# A nanobody against thioredoxin, step by step

The target was thioredoxin from Paenibacillus mucilaginosus: MAVQVLTDKTYEQFVASEKLVLVEFWARWCSYCKLMEPILAELSEEYRNRVTIATVDVETETETAERLNVQGLPTLLLYRNGRLLGQVNGFVPKETLTAELLDKALQL

The starting binder was a nanobody: DVQLQASGGGSVQAGGSLRLSCVASQNLGSDAPVGWYRQVPGSQRERVALIYGTTIEYAGSVEGRFTISRDNAKNSIYLQMNNLKPEDSAVYYCRAHVREFYWGQGTQVTVSS

The predicted pose of the binder on its target:
Amino acid sequence: MAVQVLTDKTYEQFVASEKLVLVEFWARWCSYCKLMEPILAELSEEYRNRVTIATVDVETETETAERLNVQGLPTLLLYRNGRLLGQVNGFVPKETLTAELLDKALQL
Amino acid sequence: DVQLQASGGGSVQAGGSLRLSCVASQNLGSDAPVGWYRQVPGSQRERVALIYGTTIEYAGSVEGRFTISRDNAKNSIYLQMNNLKPEDSAVYYCRAHVREFYWGQGTQVTVSS
């Protein structure tokens, strides 16, 4: 299982070093984040070696959430080589993430 | 738009107690996640305590000594700090999430040996 956990100390270098990474900002009190969790686990397996799936806990990693102005949860950011390609605010179904974000970034 | 006003900090000798208060400018709702964080200069803020729903969580370093509570009728969040140690010295910030994150301005706690 390859869902990566990022911290305030590791975020910038990790995102810059990955070809394609989807980062979810979440908190344990966020009900929609709980719905997103199994979707991200499935995507980490289905997109193995093509898209890295990562998470940031906004309760412990406050600096990154503040710097990126993450307000609502979940928030998902898609990066290519450290460059932000897209953002999703709030819960969306798996098909929306795959068809509208991940597959487009992979040019599928 | 929510404003949080923290107070109750001060100086105390080790073993002493302090009670921090955080008053919101408007009703937070009974379900808004609320918490206390602390920060020493040059370090990142660390979470001290969190309430969400009926769940309360503490950092391991303060468990058994600190108690977080809320009084929704007074729009207030509290942190009772007992058996204080010099390593508890920090600026303490309250935080709430009501669709967005809001921080209090901080209140200094200084514990001398």

The nanobody sat around the target's Trp29, an exposed loop residue, covering it with Pro33 from CDR1, Leu50 and Tyr52 from CDR2, and His97 and Phe101 from CDR3. CDR3 also met the target's Gln71. Salt bridges linked binder Glu57 to target Arg28, and binder Arg47 and Arg95 to target Glu59. Numbering is sequential along each chain and follows no antibody scheme.

Nothing was measured in a lab: every structure and outcome here was computed. Each step made two substitutions in the parent, meaning the best design so far.

## CDR3 and its neighbors around Trp29

The first step put aspartate in place of Gly53 in CDR2 and arginine in place of Glu100 in CDR3. The calculation favored the pair, and it became the parent. Asp53 only grazed the target's Ser31 and Lys34, while Arg100 brushed target Gln71 and Gly72 where the glutamate had rested against Gln71. Elsewhere, binder His97 gained packing and a hydrogen bond to the backbone of target Leu73, though binder Arg45 lost its salt bridge to target Glu66. The benefit may have come from this reseating of CDR3.

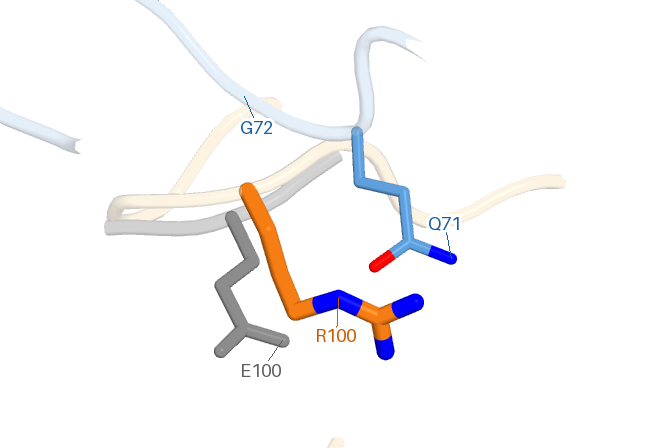
Arginine in place of Glu100 near target Gln71 and Gly72, with the old side chain overlaid in gray, the new one in orange and target residues in blue. Only one of the repeated predictions is pictured each time, with dashes for its possible hydrogen bonds; some don't hold up in repeat predictions, and the text doesn't count them.

Next came tyrosine in place of Glu57 and methionine in place of His97, which left the nanobody far less likely to bind, by the model. No reliable pose emerged. Tyrosine lacks the charge that had paired with the target's Arg28, and methionine cannot reproduce histidine's hydrogen bond to the Leu73 backbone. Either loss could have mattered.

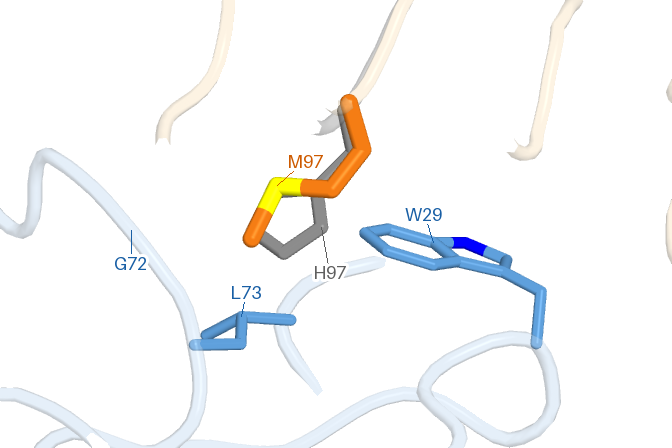
Methionine in place of His97, overlaid on the parent's pose by target Trp29, Gly72 and Leu73.

Arginine in place of His97, with leucine in place of Phe101, was predicted to destabilize the complex severely. The model could not place this variant with confidence. Both original rings had lain against the target's Trp29 and Leu73, with Phe101 also covering Gln71 and Gly72. A long charged chain and a smaller branched one probably filled that space poorly.

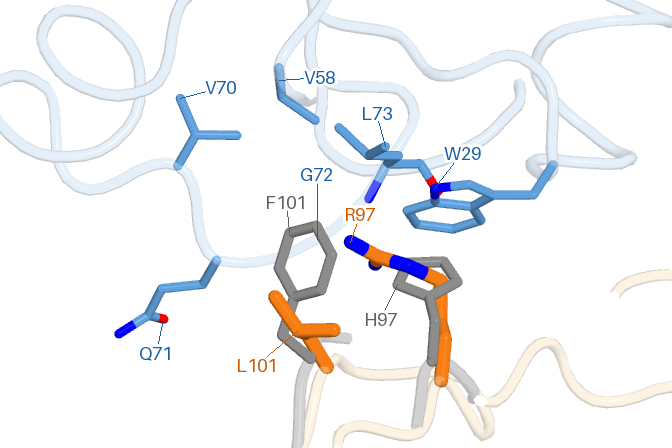
Arginine in place of His97 and leucine in place of Phe101, overlaid on the parent's pose by target Trp29, Gln71 and Leu73.

The fourth step combined glutamine in place of Tyr52 with phenylalanine in place of His97, and the calculation disfavored it. Gln52 hardly reached the target's Trp29, which the tyrosine had leaned on. Phe97 still packed against target Trp29 and Leu73 and added Gly72, but its ring had no nitrogen to hydrogen-bond to the Leu73 backbone.

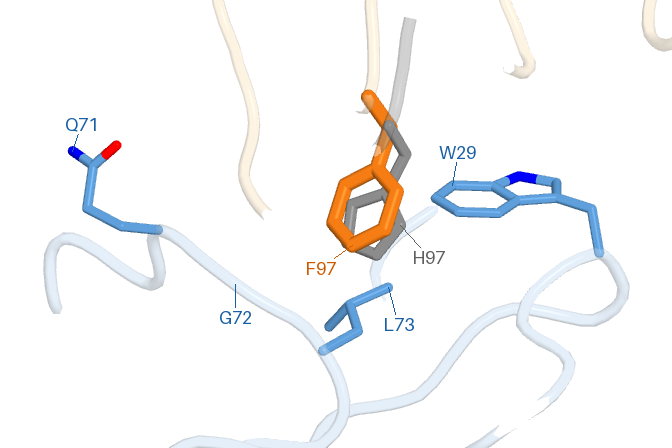
Phenylalanine in place of His97 among target Trp29, Gln71, Gly72 and Leu73.

With alanine in place of Pro33 and, again, phenylalanine in place of His97, the design was less likely to bind, by the model. Ala33 kept proline's contact with target Trp29, Phe97 spread onto target Cys30 and Gly72, and binder Arg99 gained a backbone hydrogen bond to Leu73. Histidine's hydrogen bond was missing from both phenylalanine variants, which suggests that extra packing did not make up for it.

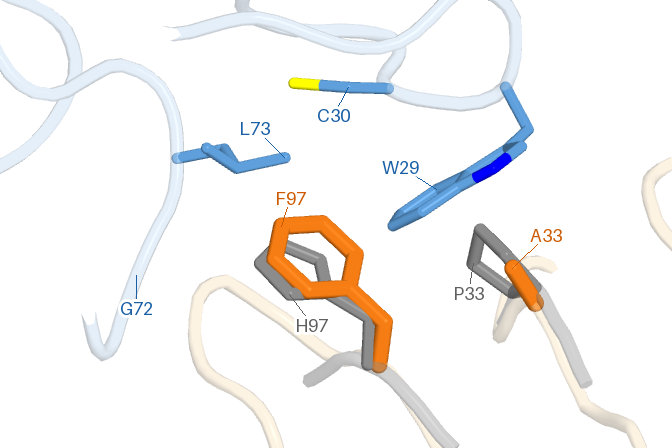
Phenylalanine in place of His97 and alanine in place of Pro33 around target Trp29, Cys30, Gly72 and Leu73.

## CDR2 beside Arg28 and Glu59

Step six introduced arginine in place of Leu50 and serine in place of Tyr52. The calculation strongly disfavored it and gave no dependable pose. Leu50 had lightly touched the target's Trp29 and Glu59. An arginine there would bring positive charge near target Arg28, while serine is probably too short to cover Trp29 as the tyrosine had.

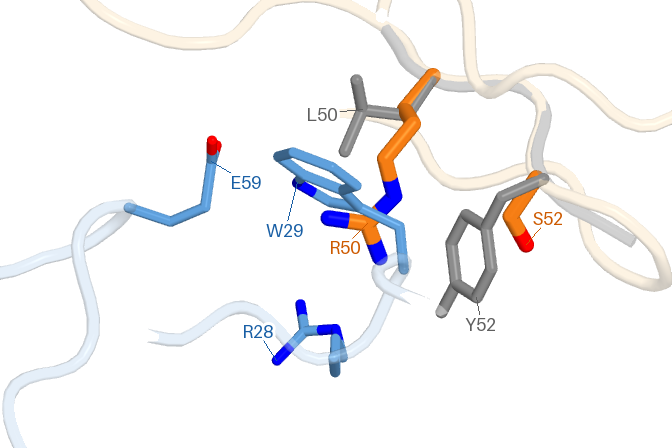
Arginine in place of Leu50 and serine in place of Tyr52, overlaid on the parent's pose by target Arg28, Trp29 and Glu59.

Proline in place of Leu50 and leucine in place of Asp53 together made binding much less likely, by the model. The pose became uncertain. Neither original residue had touched the target much, so lost contacts explain little. Proline may have distorted the strand leading into CDR2, since its backbone cannot donate a hydrogen bond.

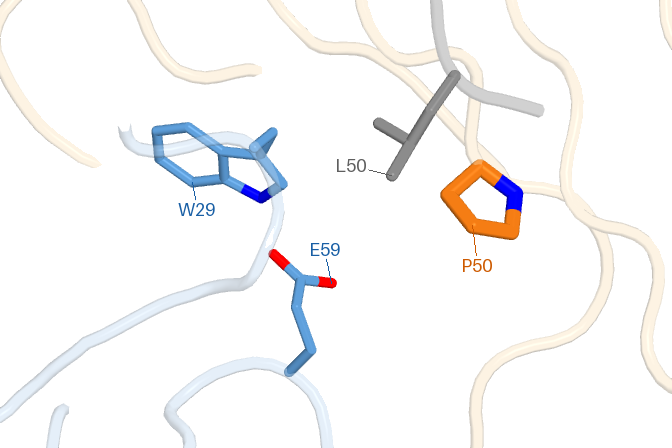
Proline in place of Leu50 near target Trp29 and Glu59.

Arginine in place of Leu50 returned alongside glutamate in place of Asp53, and a large destabilization was predicted, with no trustworthy pose. Glutamate keeps the charge of the aspartate near the target's Lys34, so suspicion fell more on the arginine, which may have been too long or too positive beside target Arg28 and Trp29.

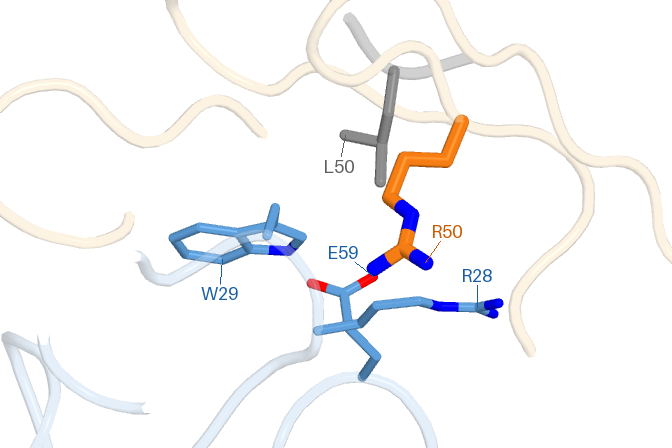
Arginine in place of Leu50 near target Arg28, Trp29 and Glu59.

## The rings on either side of Trp29

The ninth step placed glutamate in place of Tyr52 and tryptophan in place of Phe101. This variant was heavily disfavored by the calculation, which could not settle on a pose. Glutamate removed an aromatic face from the target's Trp29, and tryptophan may have overfilled the space Phe101 occupied between target Trp29, Gln71 and Leu73.

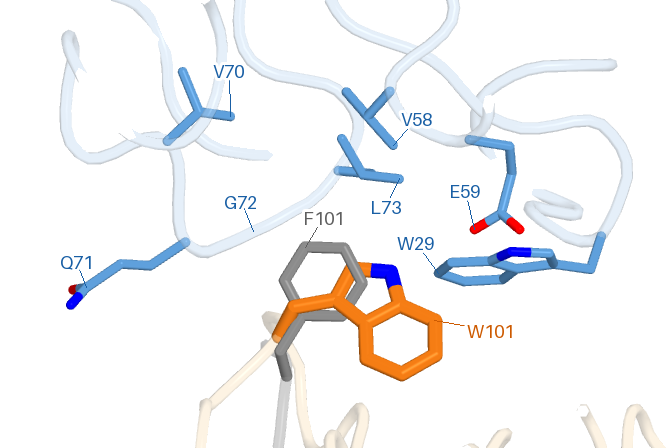
Tryptophan in place of Phe101 among target Trp29, Val58, Gln71 and Leu73.

Tryptophan in place of His97, paired with valine in place of Arg99, was predicted to destabilize the complex greatly. Its placement was unreliable. Arg99 had only skimmed the target's Gly72 and Leu73, whereas His97 had both packed and hydrogen-bonded there. Tryptophan can donate a hydrogen bond too, but its larger ring may not have fitted the same geometry.

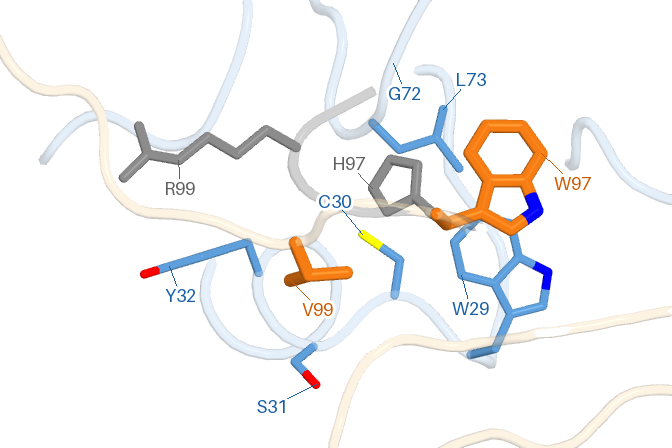
Tryptophan in place of His97 and valine in place of Arg99, overlaid on the parent's pose by target Trp29, Tyr32 and Leu73.

Glutamate in place of Tyr52 was then tried with histidine in place of Phe101. By the model, binding was again far less likely, and no clear pose formed. Histidine offered a smaller, more polar ring against the target's Trp29 and Leu73. Because this step and the ninth shared Glu52, neither showed what the change at 101 did alone.

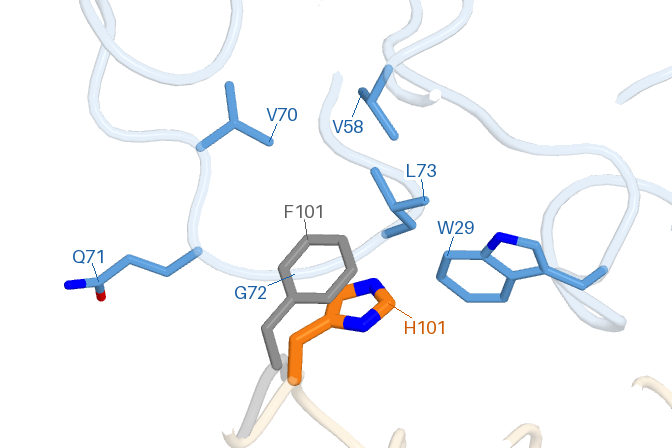
Histidine in place of Phe101, overlaid on the parent's pose by target Trp29, Gln71 and Leu73.

For arginine in place of Tyr52 and valine in place of Arg95, the calculation was sharply unfavorable and the pose undetermined. Both original residues had packed against the target's Trp29, and Arg95 had also paired with target Glu59. Valine probably covered less of the tryptophan, while Arg52 would have put like charge near target Arg28.

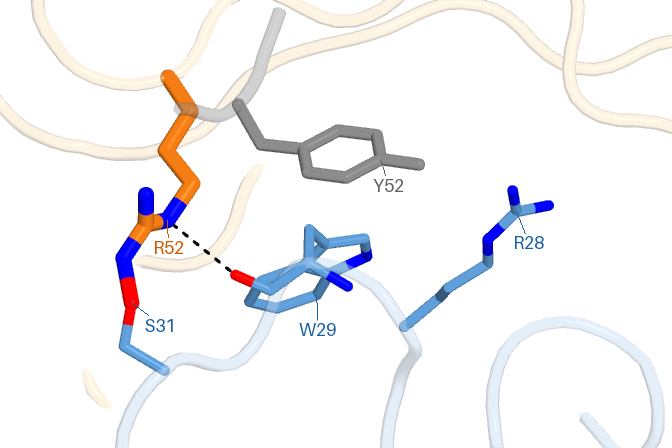
Arginine in place of Tyr52 near target Arg28, Trp29 and Ser31.

## The charged flank of the site

Step thirteen used aspartate in place of Leu50 and glycine in place of Asp53. It was predicted to destabilize the complex. Asp50 formed a new salt bridge with the target's Arg28, but Gly53 made no lasting contact, and binder Tyr37 and Gln44 lost hydrogen bonds to target Glu59 and Thr62. A charge so near Trp29 and Glu59 may have cost more than the bridge returned.

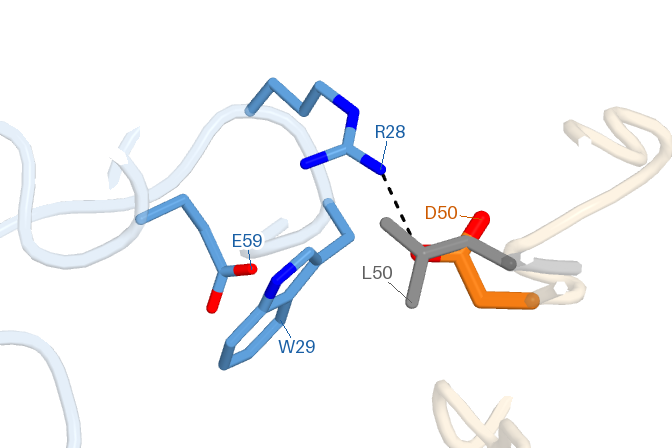
Aspartate in place of Leu50 near target Arg28, Trp29 and Glu59.

Asparagine in place of Asp31 and tryptophan in place of Arg95 made the nanobody more likely to bind, by the model, and both were carried forward. Binder residue 31 stayed clear of the target before and after. Trp95 packed on target Trp29 as the arginine had, but gave up the salt bridge to Glu59, and the same Tyr37 and Gln44 hydrogen bonds disappeared. A broad ring against Trp29 plausibly outweighed those polar contacts, although the removal of a charge at 31 could also have helped.

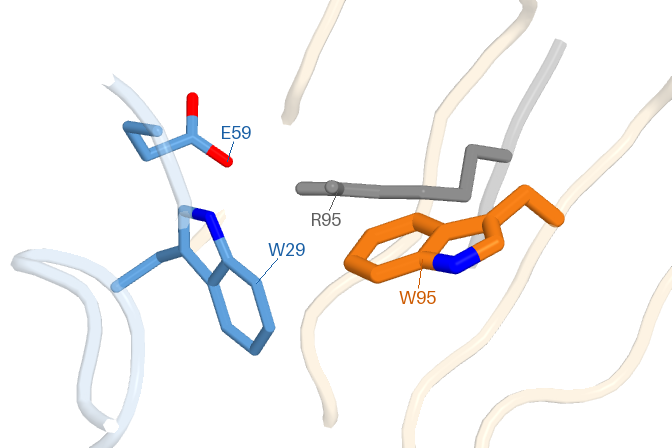
Tryptophan in place of Arg95 beside target Trp29 and Glu59.

Methionine in place of Tyr52, with serine in place of Arg100, was strongly disfavored by the calculation. No convincing pose remained. Arg100 had made only glancing contact with the target's Gln71 and Gly72, but Tyr52 now lay against both target Arg28 and Trp29. Methionine is hydrophobic, yet may have been a poor stand-in for a flat ring.

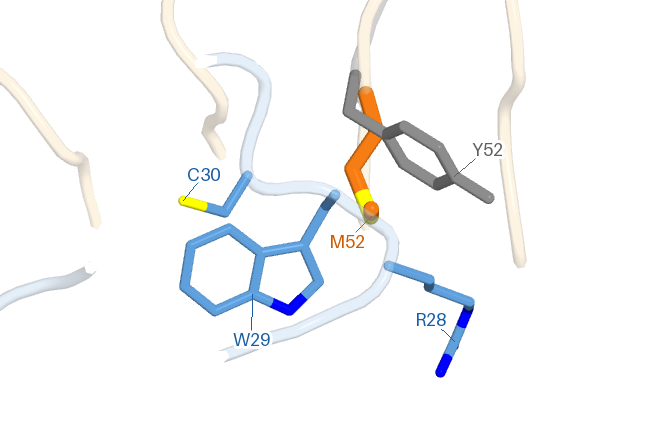
Methionine in place of Tyr52, overlaid on the parent's pose by target Arg28, Trp29 and Cys30.

## The CDR loops around Ser31 and Tyr32

The next step put alanine in place of Pro33 and glutamate in place of Arg99. It was predicted to stabilize the complex and became the parent. Ala33 preserved the contact with target Trp29. Where Arg99 had brushed target Gly72 and Leu73, Glu99 packed against Tyr32 and Gly90, made a backbone-to-backbone hydrogen bond with Leu73, and hydrogen-bonded to the Phe91 backbone. A carboxylate is a good partner for an exposed backbone NH, which may explain the fit. Binder Asn31 also reached target Ser31, and His97 reached Cys30, so alanine may have helped the loops settle.

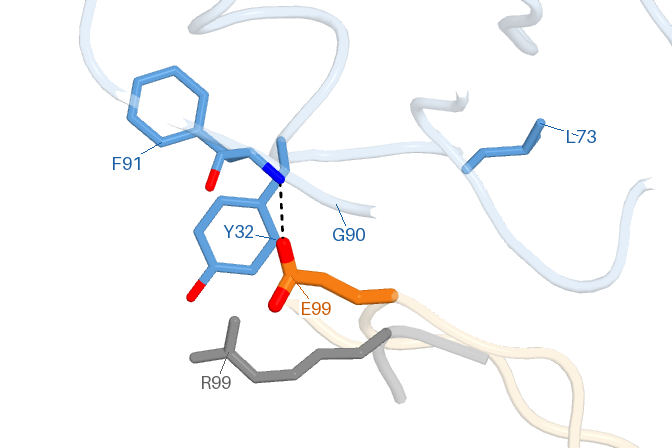
Glutamate in place of Arg99 among target Tyr32, Leu73, Gly90 and Phe91.

Threonine in place of Asn31 and leucine in place of Arg100 lowered the modelled likelihood of binding. Thr31 kept the hydrogen bond from its backbone to the target's Ser31 but lost asparagine's packing there. Leu100 touched target Gln71 and Gly72 as lightly as arginine had, so the contacts offered only a partial explanation.

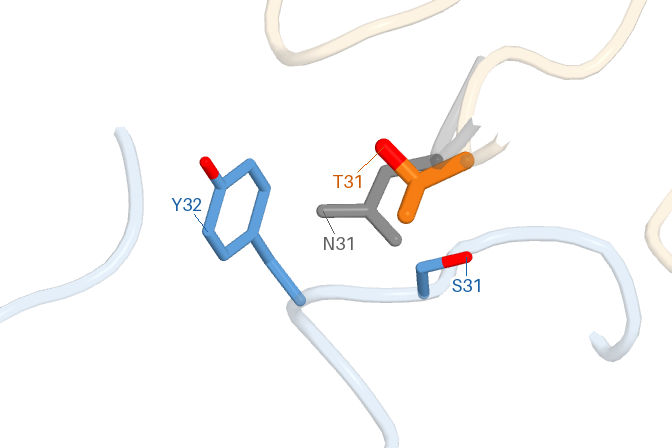
Threonine in place of Asn31 beside target Ser31 and Tyr32.

Phenylalanine in place of Leu50, together with arginine in place of Tyr52, was predicted to destabilize the complex badly. The model found no credible pose. Both parent residues had packed on the target's Trp29, and Tyr52 had also hydrogen-bonded to target Arg28. Phenylalanine may have crowded the tryptophan, while arginine exchanged a partner of Arg28 for a like charge.

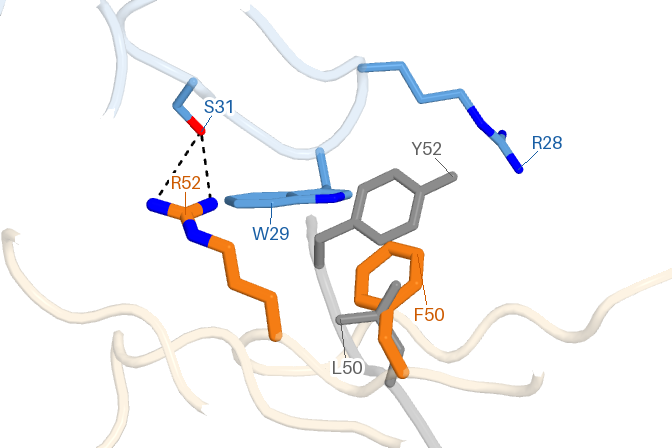
Arginine in place of Tyr52 and phenylalanine in place of Leu50 near target Arg28, Trp29 and Ser31.

## What this thioredoxin asks of a binder

The best design came from step sixteen and carried Asn31, Ala33, Asp53, Trp95, Glu99 and Arg100. Its interface was confidently predicted, and the model rated it far more likely to bind than the starting nanobody.

Its sequence was: DVQLQASGGGSVQAGGSLRLSCVASQNLGSNAAVGWYRQVPGSQRERVALIYDTTIEYAGSVEGRFTISRDNAKNSIYLQMNNLKPEDSAVYYCWAHVERFYWGQGTQVTVSS

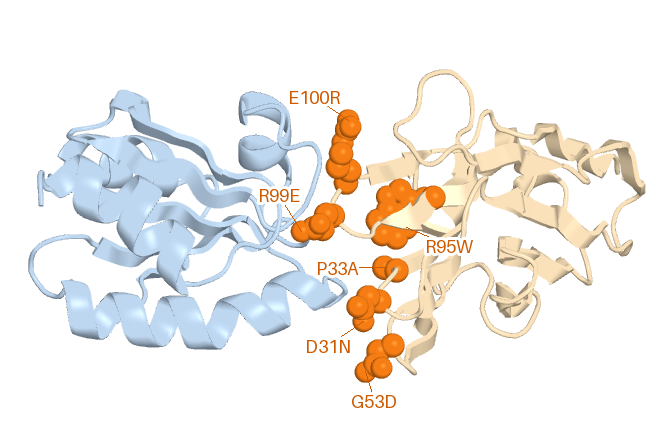
The whole final complex, with the target in pale blue, the binder in pale orange and side chains that differ from the start as orange spheres.

The predictions favored enclosing the target's Trp29 with rings and nonpolar side chains: binder Tyr52, Trp95, His97 and Phe101, supported by Ala33 and Leu50. They also favored hydrogen bonds to exposed target backbone, with His97 and Glu99 at Leu73, Glu99 at Phe91, and Phe101 at Gln71. At the edge, binder Asn31 met target Ser31, while Glu57 and Arg47 kept their salt bridges to target Arg28 and Glu59.

Every variant that replaced Leu50, Tyr52, His97 or Phe101 was disfavored, though substitutions always came in pairs and individual blame remains an inference. The predictions argue against stripping rings from around Trp29, giving up the small hydrogen-bonding ring at 97, or putting charge at 50 or 52, even when it offers a new salt bridge.